# Side-chain changes in a nanobody against a Bradyrhizobium ABM domain

The target is an ABM domain-containing protein from Bradyrhizobium. The site was a largely helical patch of its surface, bordered by a strand.

Target sequence: MADQTNRVTLVLIARLPTEGIEDFRAYEDAVLPLLSEFNGRLERRLRNPNGTVEVHIVSFASDADFQNYRNDPRRIARAWLLEKSSAKLELLPMMNVP

Starting nanobody (VHH) sequence: QVKLEESGGGLVQAGRSLRLSCAASEHIFSNSNMGWFRQAPGKERESVAVISPEEGRTSYADSVKGRFTISRDNAKKTLYLQMNSLKPEDTAVYYCAAVDTELNRIESWGQGTQVTVSS

Computed backbone of the complex, before any changes:
Amino acid sequence: MADQTNRVTLVLIARLPTEGIEDFRAYEDAVLPLLSEFNGRLERRLRNPNGTVEVHIVSFASDADFQNYRNDPRRIARAWLLEKSSAKLELLPMMNVP
Amino acid sequence: QVKLEESGGGLVQAGRSLRLSCAASEHIFSNSNMGWFRQAPGKERESVAVISPEEGRTSYADSVKGRFTISRDNAKKTLYLQMNSLKPEDTAVYYCAAVDTELNRIESWGQGTQVTVSS
């Protein structure tokens, strides 16, 4: 029986003004590739048709991996780009439902 | 709304050194990632150096690697930027920033300190 309690699952919901889409995508291009360095995976990446809403489902092998990703200086160095995008973000911890 | 206060800017000759300081509240200093950003005239603001609150992990812009060092003094709640071998291209307003760990949002900016490097 696989131990599913170790993985941490998060859903990010991003709502974007039209003029912020390019800056937000540049931010994603810089930070999403870092996930694999922290035993993280981008499970799903979804957009609504006009690109003003994105949903990311991400997981990490442990909470410590998630905290290390969140605090990685390379991610933090791109915070200005996220601010420029005017994205409004929600981060929702989630559990698998068998 | 001033939670971060920079100091140490000024006019210096190329090749010389300068040290910037940023005083922060205990809450910000203990719970936020912190960094130095800069904005030159007519340019967008850019990251210079970032340090995490634990483990002291850092990141530097390519243009400053080997010349600039970010550090923190937990007892004084102060962030530092040591800037060596300054170049005219380093001329900018330098800002201290606190960045929230959850959503990577900039929570606060300092008011900025001008650094001017003459040739």
């Amino acid at each position: 029986m696989a131990d599913q309690t170790n993985r941490v699952t998060l859903v990010l919901i991003a709502r974007l003004p039209t003029e912020g889409i390019e800056d937000f995508r540049a931010y994603e291009d810089a930070v999403l590739p870092l996930l694999s360095e922290f035993n993280g995976r981008l499970e799903r990446r979804l957009r609504n048709p006009n690109g003003t809403v994105e949903v990311h489902i991400v997981s990490f092998a442990s909470d410590a991996d998630f905290q290390n990703y969140r605090n990685d200086p390379r991610r933090i160095a791109r915070a200005w780009l996220l601010e420029k995008s005017s994205a409004k973000l929600e981060l929702l911890p989630m559990m698998n439902v068998p | 709304q001033v939670k971060l206060e920079e100091s140490g800017g000024g006019l210096v000759q190329a090749g010389r050194s300068l040290r910037l300081s940023c005083a922060a509240s205990e809450h910000i200093f203990s719970n936020s990632n912190m960094g130095w950003f800069r904005q030159a005239p007519g340019k967008e603001r850019e990251s210079v150096a970032v340090i995490s609150p634990e483990e002291g992990r850092t990141s530097y812009a390519d243009s400053v690697k080997g010349r600039f060092t970010i550090s923190r003094d937990n007892a004084k709640k102060t962030l530092y930027l040591q800037m060596n071998s300054l170049k005219p291209e380093d001329t900018a307003v330098y800002y201290c920033a606190a960045v929230d760990t959850e959503l990577n949002r900039i929570e606060s900016w300092g008011q900025g300190t001008q650094v001017t490097v003459s040739s």

All structures and binding effects described here were predicted by computer, not measured in a laboratory. Residues are numbered sequentially along each chain, not by an antibody scheme.

At the start, the binder's framework met target Ala77, Trp80, Glu83 and Lys84. Its CDR1 and CDR2 loops lay over target Asp72, Pro73, Ile76 and Ala77, while CDR3 reached as far as target Tyr27 and Leu89. Each mutant was made from the parent sequence, meaning the best design so far, and its changes were kept only if it improved on that parent.

## The loops around target Arg75 and Ile76

The first change was Asn104 to Tyr, in CDR3. The asparagine had hydrogen-bonded to target Tyr27 and the Arg75 backbone, and rested against Arg75, Ile76 and Ala79. All told, the mutant was predicted to bind far more weakly. No reliable binding arrangement emerged, perhaps because a large ring could not reproduce the small amide's bonds.

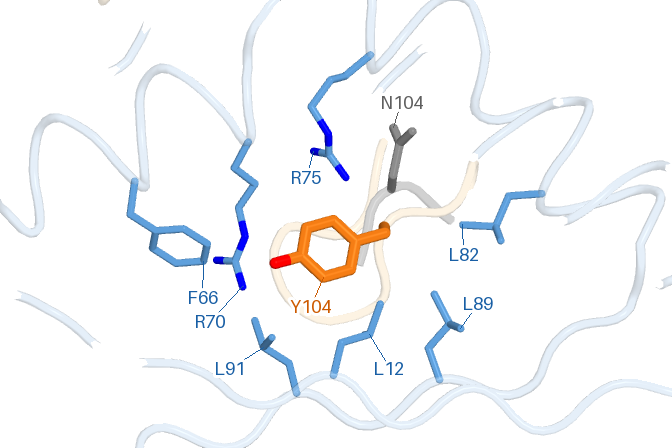
Binder Asn104 to Tyr near target Arg70, Arg75 and Leu89, with the old side chain gray, the new one orange and target residues blue. These views use one predicted model apiece and draw its polar contacts as dashes; some don't hold up in repeat predictions, and the text doesn't count them.

Next came Asn33 to His in CDR1, with Glu54 to Ile in CDR2. Asn33 had touched target Ile76, while Glu54 had no lasting contact. In this mutant, the binder's predicted hold was stronger, and it became the parent sequence. His33 kept Ile76, lay against target Asn71 and hydrogen-bonded to its backbone, while Ile54 stayed free. Binder Thr101 gained contacts with target Arg75 and Ile76, and binder Ser59 with target Arg74. Histidine's longer reach may have helped, although neither change was tested alone.

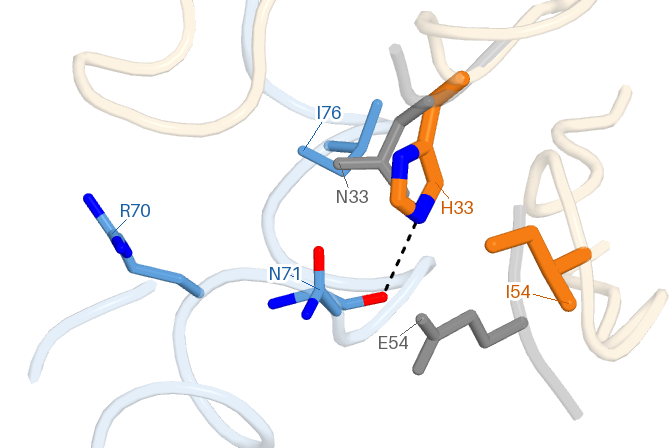
Binder Asn33 to His and Glu54 to Ile, with target Arg70, Asn71 and Ile76.

Another mutant changed Asn104 to Ile, replacing the amide bonded to target Tyr27 and Arg75. Compared with the parent sequence, it showed a large loss of predicted affinity. It could not be placed on the target with confidence. Isoleucine is close to asparagine in size but has no polar group, so the missing bonds were a likely cause.

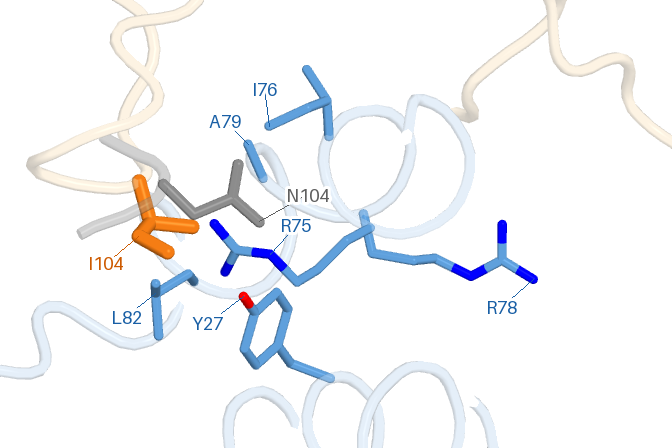
Binder Asn104 to Ile, with target Tyr27, Arg75, Ile76 and Ala79.

The reversal His33 to Asn was paired with Glu107 to Leu in CDR3. His33 had spanned target Asn71 and Ile76, and Glu107 had no regular partner. With both changes included, the binder was expected to underperform the parent sequence. Asn33 reached only Ile76, Leu107 found no partner, and binder Thr101 lost its contacts with target Arg75 and Ile76. This supported a role for histidine without ruling out an effect of Leu107.

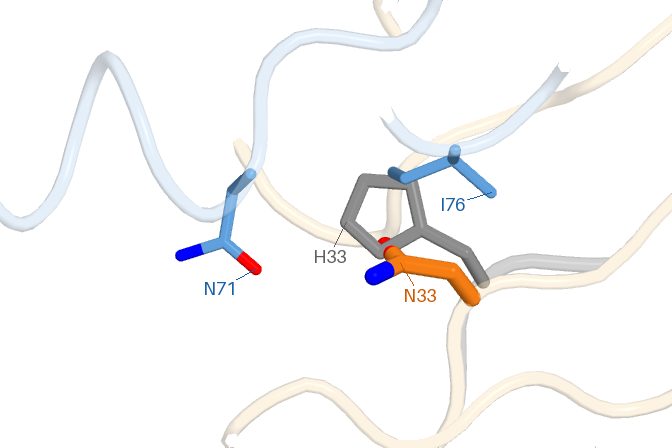
Binder His33 to Asn, with target Asn71 and Ile76.

Glu102 to Pro altered a CDR3 residue that only grazed target Arg70, Arg75 and Leu91. Once the binder acquired it, the modelled complex was less stable. Proline stayed just as loosely engaged, while binder Thr101 traded target Ile76 for Arg70 and Asn71. The rigid ring may have bent the loop unhelpfully.

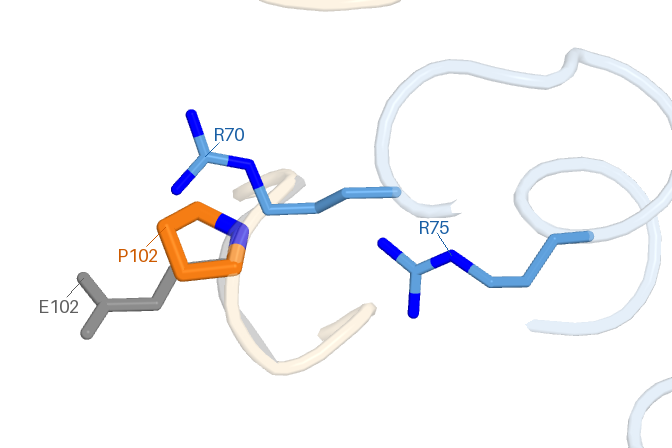
Binder Glu102 to Pro, with target Arg70 and Arg75.

His33 to Tyr came with Ile106 to Gln in CDR3. The histidine had contacted target Asn71 and Ile76, and the isoleucine had lain against target Ala79, Trp80 and Glu83. Overall, this mutant was predicted to bind much more weakly. No dependable complex was found. Crowding at position 33 or lost nonpolar packing at 106 could have been responsible.

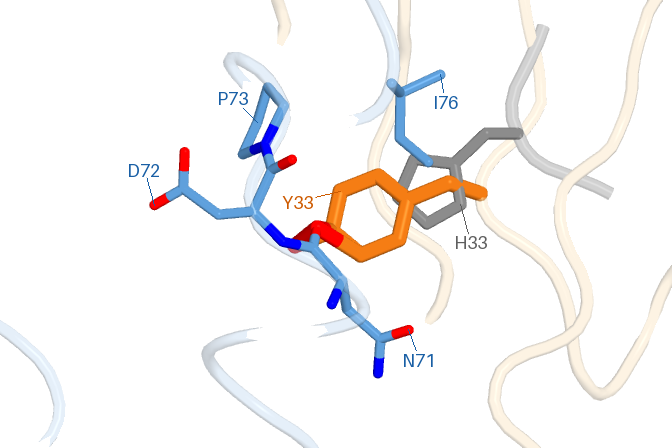
Binder His33 to Tyr, with target Asn71, Asp72, Pro73 and Ile76.

Thr101 to Ile was combined with Asn104 to His. Thr101 had touched target Ile76 and bonded through its own backbone to Arg75, while Asn104 linked target Tyr27 and Arg75. In this mutant, the computed hold was far weaker. Its position on the target remained uncertain. Histidine may have offered the wrong bonding geometry, though Ile101 could also have contributed.

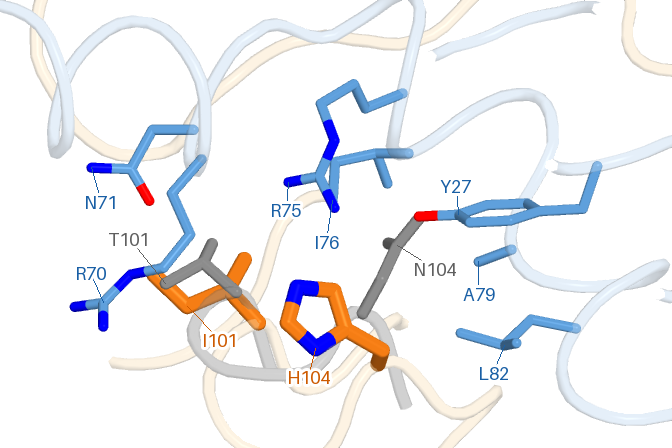
Binder Thr101 to Ile and Asn104 to His, with target Tyr27, Arg70, Arg75 and Ile76.

## CDR3 and the surface near target Arg70 and Leu91

Ser59 to Asp in CDR2 accompanied Glu102 to Leu. Ser59 had rested on target Pro73 and Arg74, and Glu102 had only brushed Arg70, Arg75 and Leu91. Relative to the parent sequence, the mutant gained predicted affinity, and both changes were carried forward. Leu102 settled against target Arg70 and Leu91 and bonded through its backbone to Arg75. Binder Thr101 gained a hydrogen bond to Arg70, while Asp59 kept serine's contacts. Leucine plausibly suited Leu91 and arginine's hydrocarbon stem, but an acid near Arg74 may also have helped.

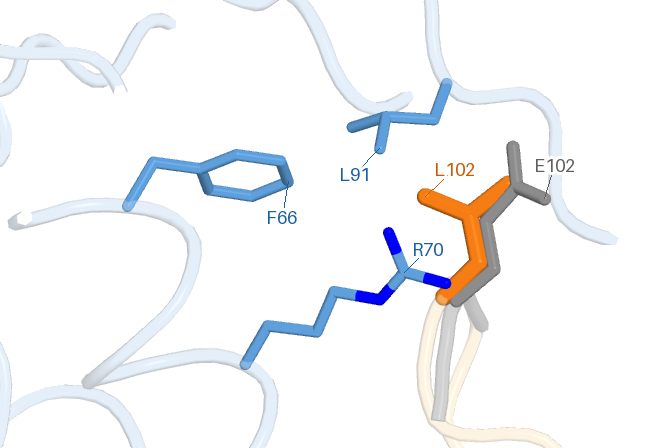
Binder Glu102 to Leu, with target Phe66, Arg70 and Leu91.

Leu102 to Tyr was then tried with Ile106 to Leu. Leu102 had met target Arg70 and Leu91, and Ile106 had met target Ala79, Trp80 and Glu83. With this pair present, the binder was expected to fall far short of the parent sequence. Tyr102 added contact with target Phe66 and a bond to the Leu91 backbone. However, Leu106 lost Ala79, binder Phe37 left target Trp80, and binder Val50 left target Ala77. The gains around the ring seemingly did not offset looser packing along the helix.

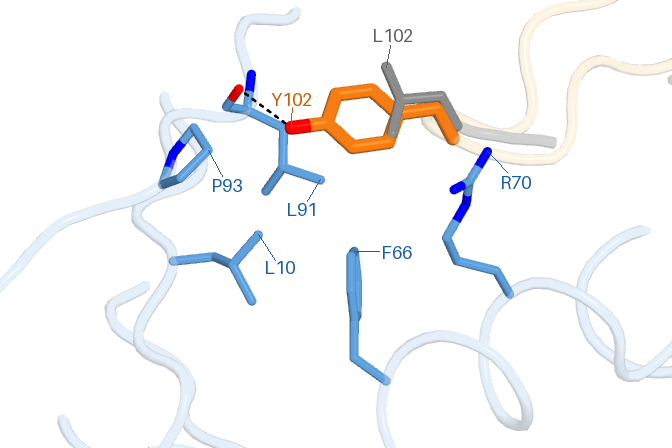
Binder Leu102 to Tyr, with target Phe66, Arg70 and Leu91.

Asn104 to Asp put an acid in place of the amide bonded to target Tyr27 and the Arg75 backbone. With that change, the modelled complex was much less stable. Asp104 kept the Tyr27 bond and formed a salt bridge with Arg75, but lost the backbone bond and its contacts with Ile76 and Ala79. Binder Thr101 lost contacts too. Aspartate cannot donate a hydrogen bond to a backbone carbonyl, so this position probably needed both asparagine's compact shape and its donor group.

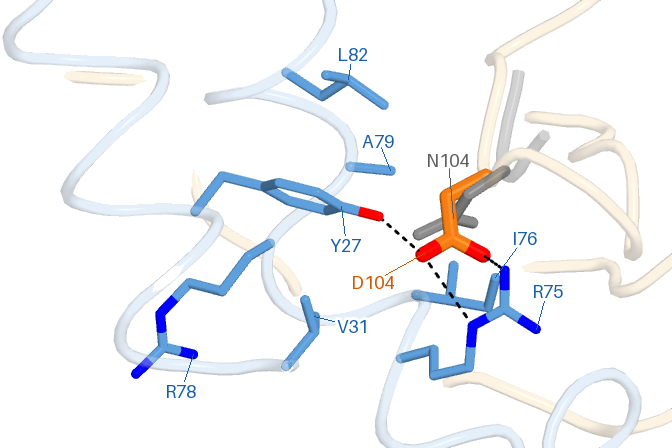
Binder Asn104 to Asp, with target Tyr27, Arg75, Ile76 and Ala79.

Asp59 to Glu and Leu102 to Phe enlarged residues that had touched target Pro73 and Arg74, and target Arg70 and Leu91, respectively. Taken together, they were predicted to make binding far weaker. Both kept that packing, but Phe102 lost the backbone bond to target Arg75. Binder Thr101 also stopped packing against target Arg70, and binder Asn104 against target Tyr27. The ring may have displaced CDR3, though the share due to Glu59 was unknown.

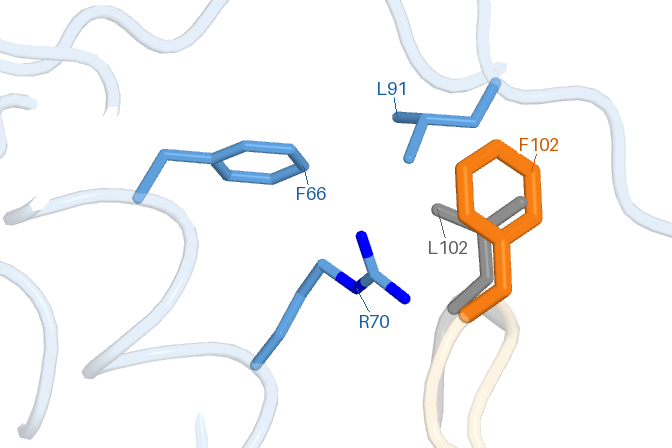
Binder Leu102 to Phe, with target Phe66, Arg70 and Leu91.

## CDR2 and the edges of the site

Pro53 to Leu changed a CDR2 residue with no persistent target contact. In this mutant, the predicted hold was stronger, making it the parent sequence. Leu53 itself only skimmed target Asn71, but neighbouring binder Ser52 now touched and hydrogen-bonded to that residue. Binder His33 shifted its bond to the target Arg70 backbone, and binder Thr101 gave up some contacts. Removing proline probably let the loop settle against Asn71.

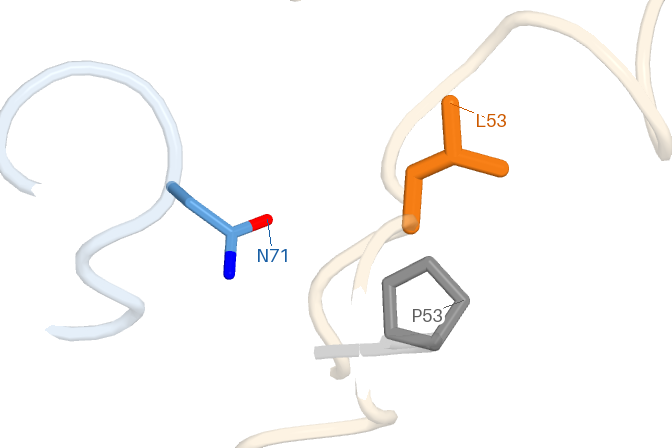
Binder Pro53 to Leu, with target Asn71.

Arg105 to Ile replaced a CDR3 residue that scarcely reached target Leu82. Against the parent sequence, predicted affinity was about the same, so the change was not kept. Ile105 touched target Leu89, but that peripheral contact apparently added little.

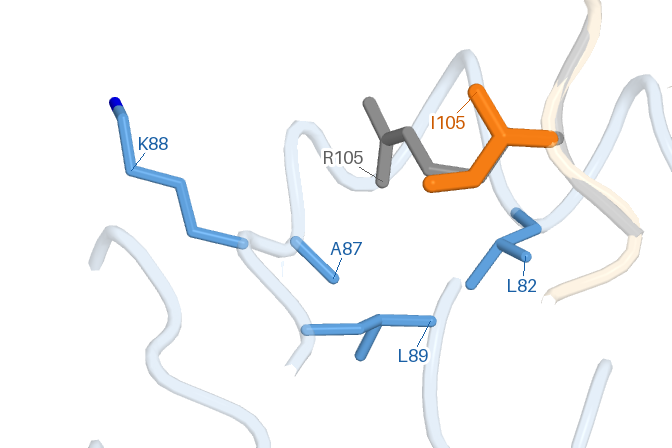
Binder Arg105 to Ile, with target Leu82, Lys88 and Leu89.

Leu103 to Phe altered the CDR3 residue lying on target Leu89 and Leu91. Carrying this change, the binder was expected to trail the parent sequence. Phe103 kept both partners and added target Glu90, and binder Asn104 gained a bond to the target Arg70 backbone. Yet binder His33 lost its bond there, and binder Ser52 left target Asn71. The extra bulk may have tilted the binder away from those anchors.

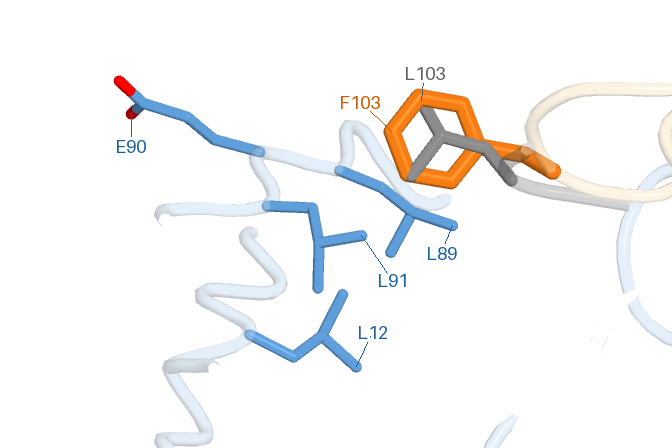
Binder Leu103 to Phe, with target Leu89, Glu90 and Leu91.

Ile54 to Gln changed a residue that by now touched target Asn71 and bonded to it through its own backbone. With glutamine, the modelled complex was about as stable as before, and isoleucine stayed. Both contacts survived, suggesting that backbone placement mattered more here than side-chain polarity.

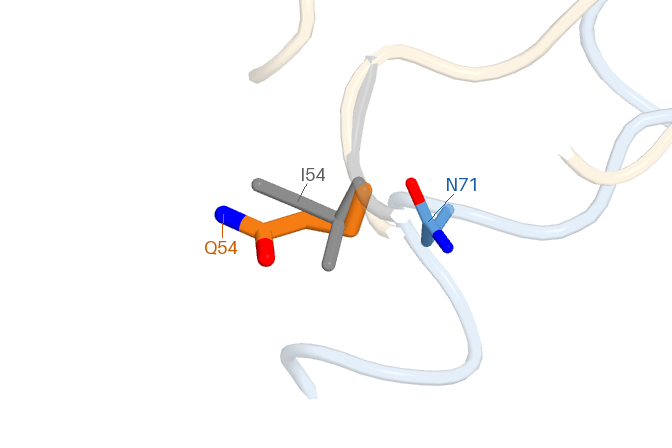
Binder Ile54 to Gln, with target Asn71.

## The loops over target Arg70 to Ala77

His33 to Gln was paired with Thr58 to His in CDR2. His33 had bonded to the target Arg70 backbone and touched Asn71 and Ile76, while Thr58 had just brushed target Pro73. All told, the mutant was predicted to bind more weakly. Gln33 kept Ile76 but bonded to Asn71 instead, and His58 remained marginal. Binder Ser52 and Ile54 exchanged their bonds to target Asn71 for other contacts. That network may have relied on the histidine ring, though the two changes were not separated.

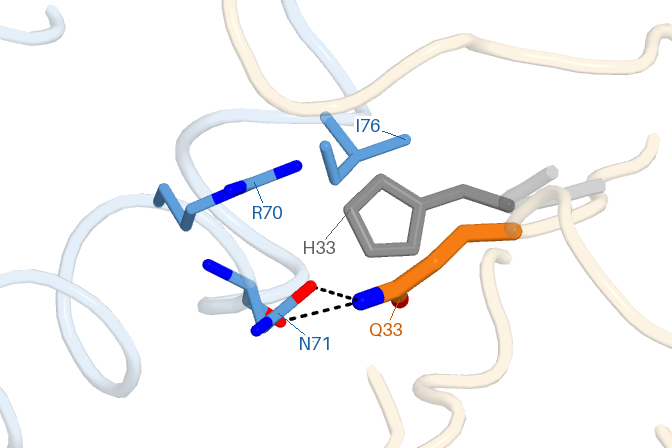
Binder His33 to Gln, with target Arg70, Asn71 and Ile76.

Leu102 to Phe was then tried alone, at the residue against target Arg70 and Leu91. In this mutant, the computed hold was weaker. The ring kept both partners, but binder Ser52 lost its bond to target Asn71, and binder Thr101 lost one to target Arg70. As with the earlier aromatic mutants here, bulk appeared to disturb contacts elsewhere.

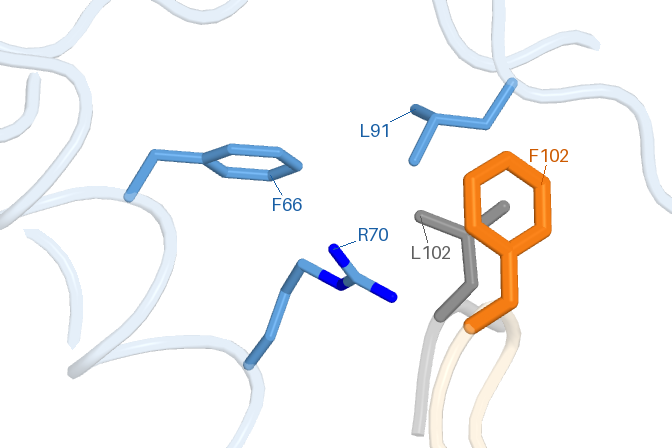
Binder Leu102 to Phe, with target Phe66, Arg70 and Leu91.

Val50 to Arg changed a CDR2 residue nestled among target Pro73, Ile76 and Ala77. Compared with the parent sequence, the mutant lost a great deal of predicted affinity. No trustworthy arrangement was obtained. A long, charged side chain probably could not fit this nonpolar spot near the target's own arginines.

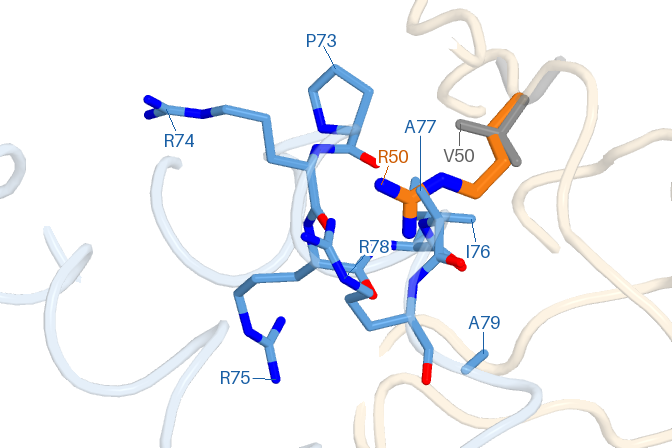
Binder Val50 to Arg, laid onto the parent's pose, with target Pro73 through Ala79.

## What the predictions favor

The best design carried Asn33 to His, Pro53 to Leu, Glu54 to Ile, Ser59 to Asp and Glu102 to Leu. It was predicted to bind far better than the starting nanobody, with a confidently modelled interface.

Final sequence: QVKLEESGGGLVQAGRSLRLSCAASEHIFSNSHMGWFRQAPGKERESVAVISLIEGRTDYADSVKGRFTISRDNAKKTLYLQMNSLKPEDTAVYYCAAVDTLLNRIESWGQGTQVTVSS

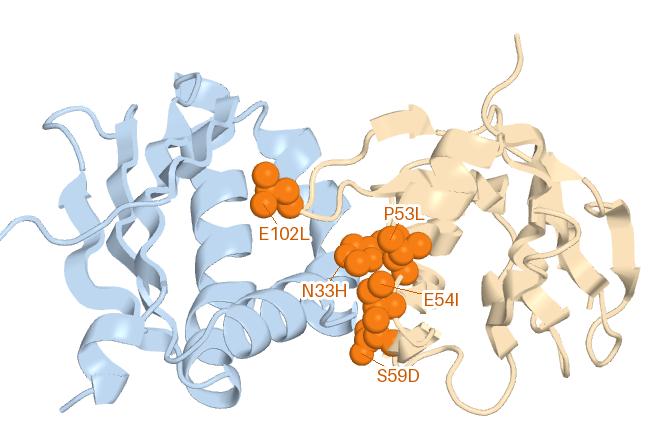
The final complex, with the target pale blue, the binder pale orange and side chains that differ from the start as orange spheres.

The predictions favored a binder with precisely placed polar anchors. Chief among them was Asn104, bonded to target Tyr27 and the Arg75 backbone, and every mutant that replaced it fared far worse. Binder His33 and Thr101 held target Arg70, while Ser52 and the backbone of residue 54 held target Asn71, helped by leucine rather than proline at 53.

Around those anchors, the models favored modest aliphatic side chains: binder Val50 on target Pro73, Ile76 and Ala77, Leu102 on Arg70 and Leu91, and Leu103 on Leu89 and Leu91. The best design also kept binder Ile106 on target Ala79 and Glu83, Asp59 beside target Arg74, and the untested framework contacts with target Trp80, Glu83 and Lys84. Binder positions 54 and 105 tolerated both polar and nonpolar residues.

The predictions argued against arginine at binder position 50, proline at 102, aromatic rings at 102 or 103, and any trade of the Asn104 amide, even for a salt bridge.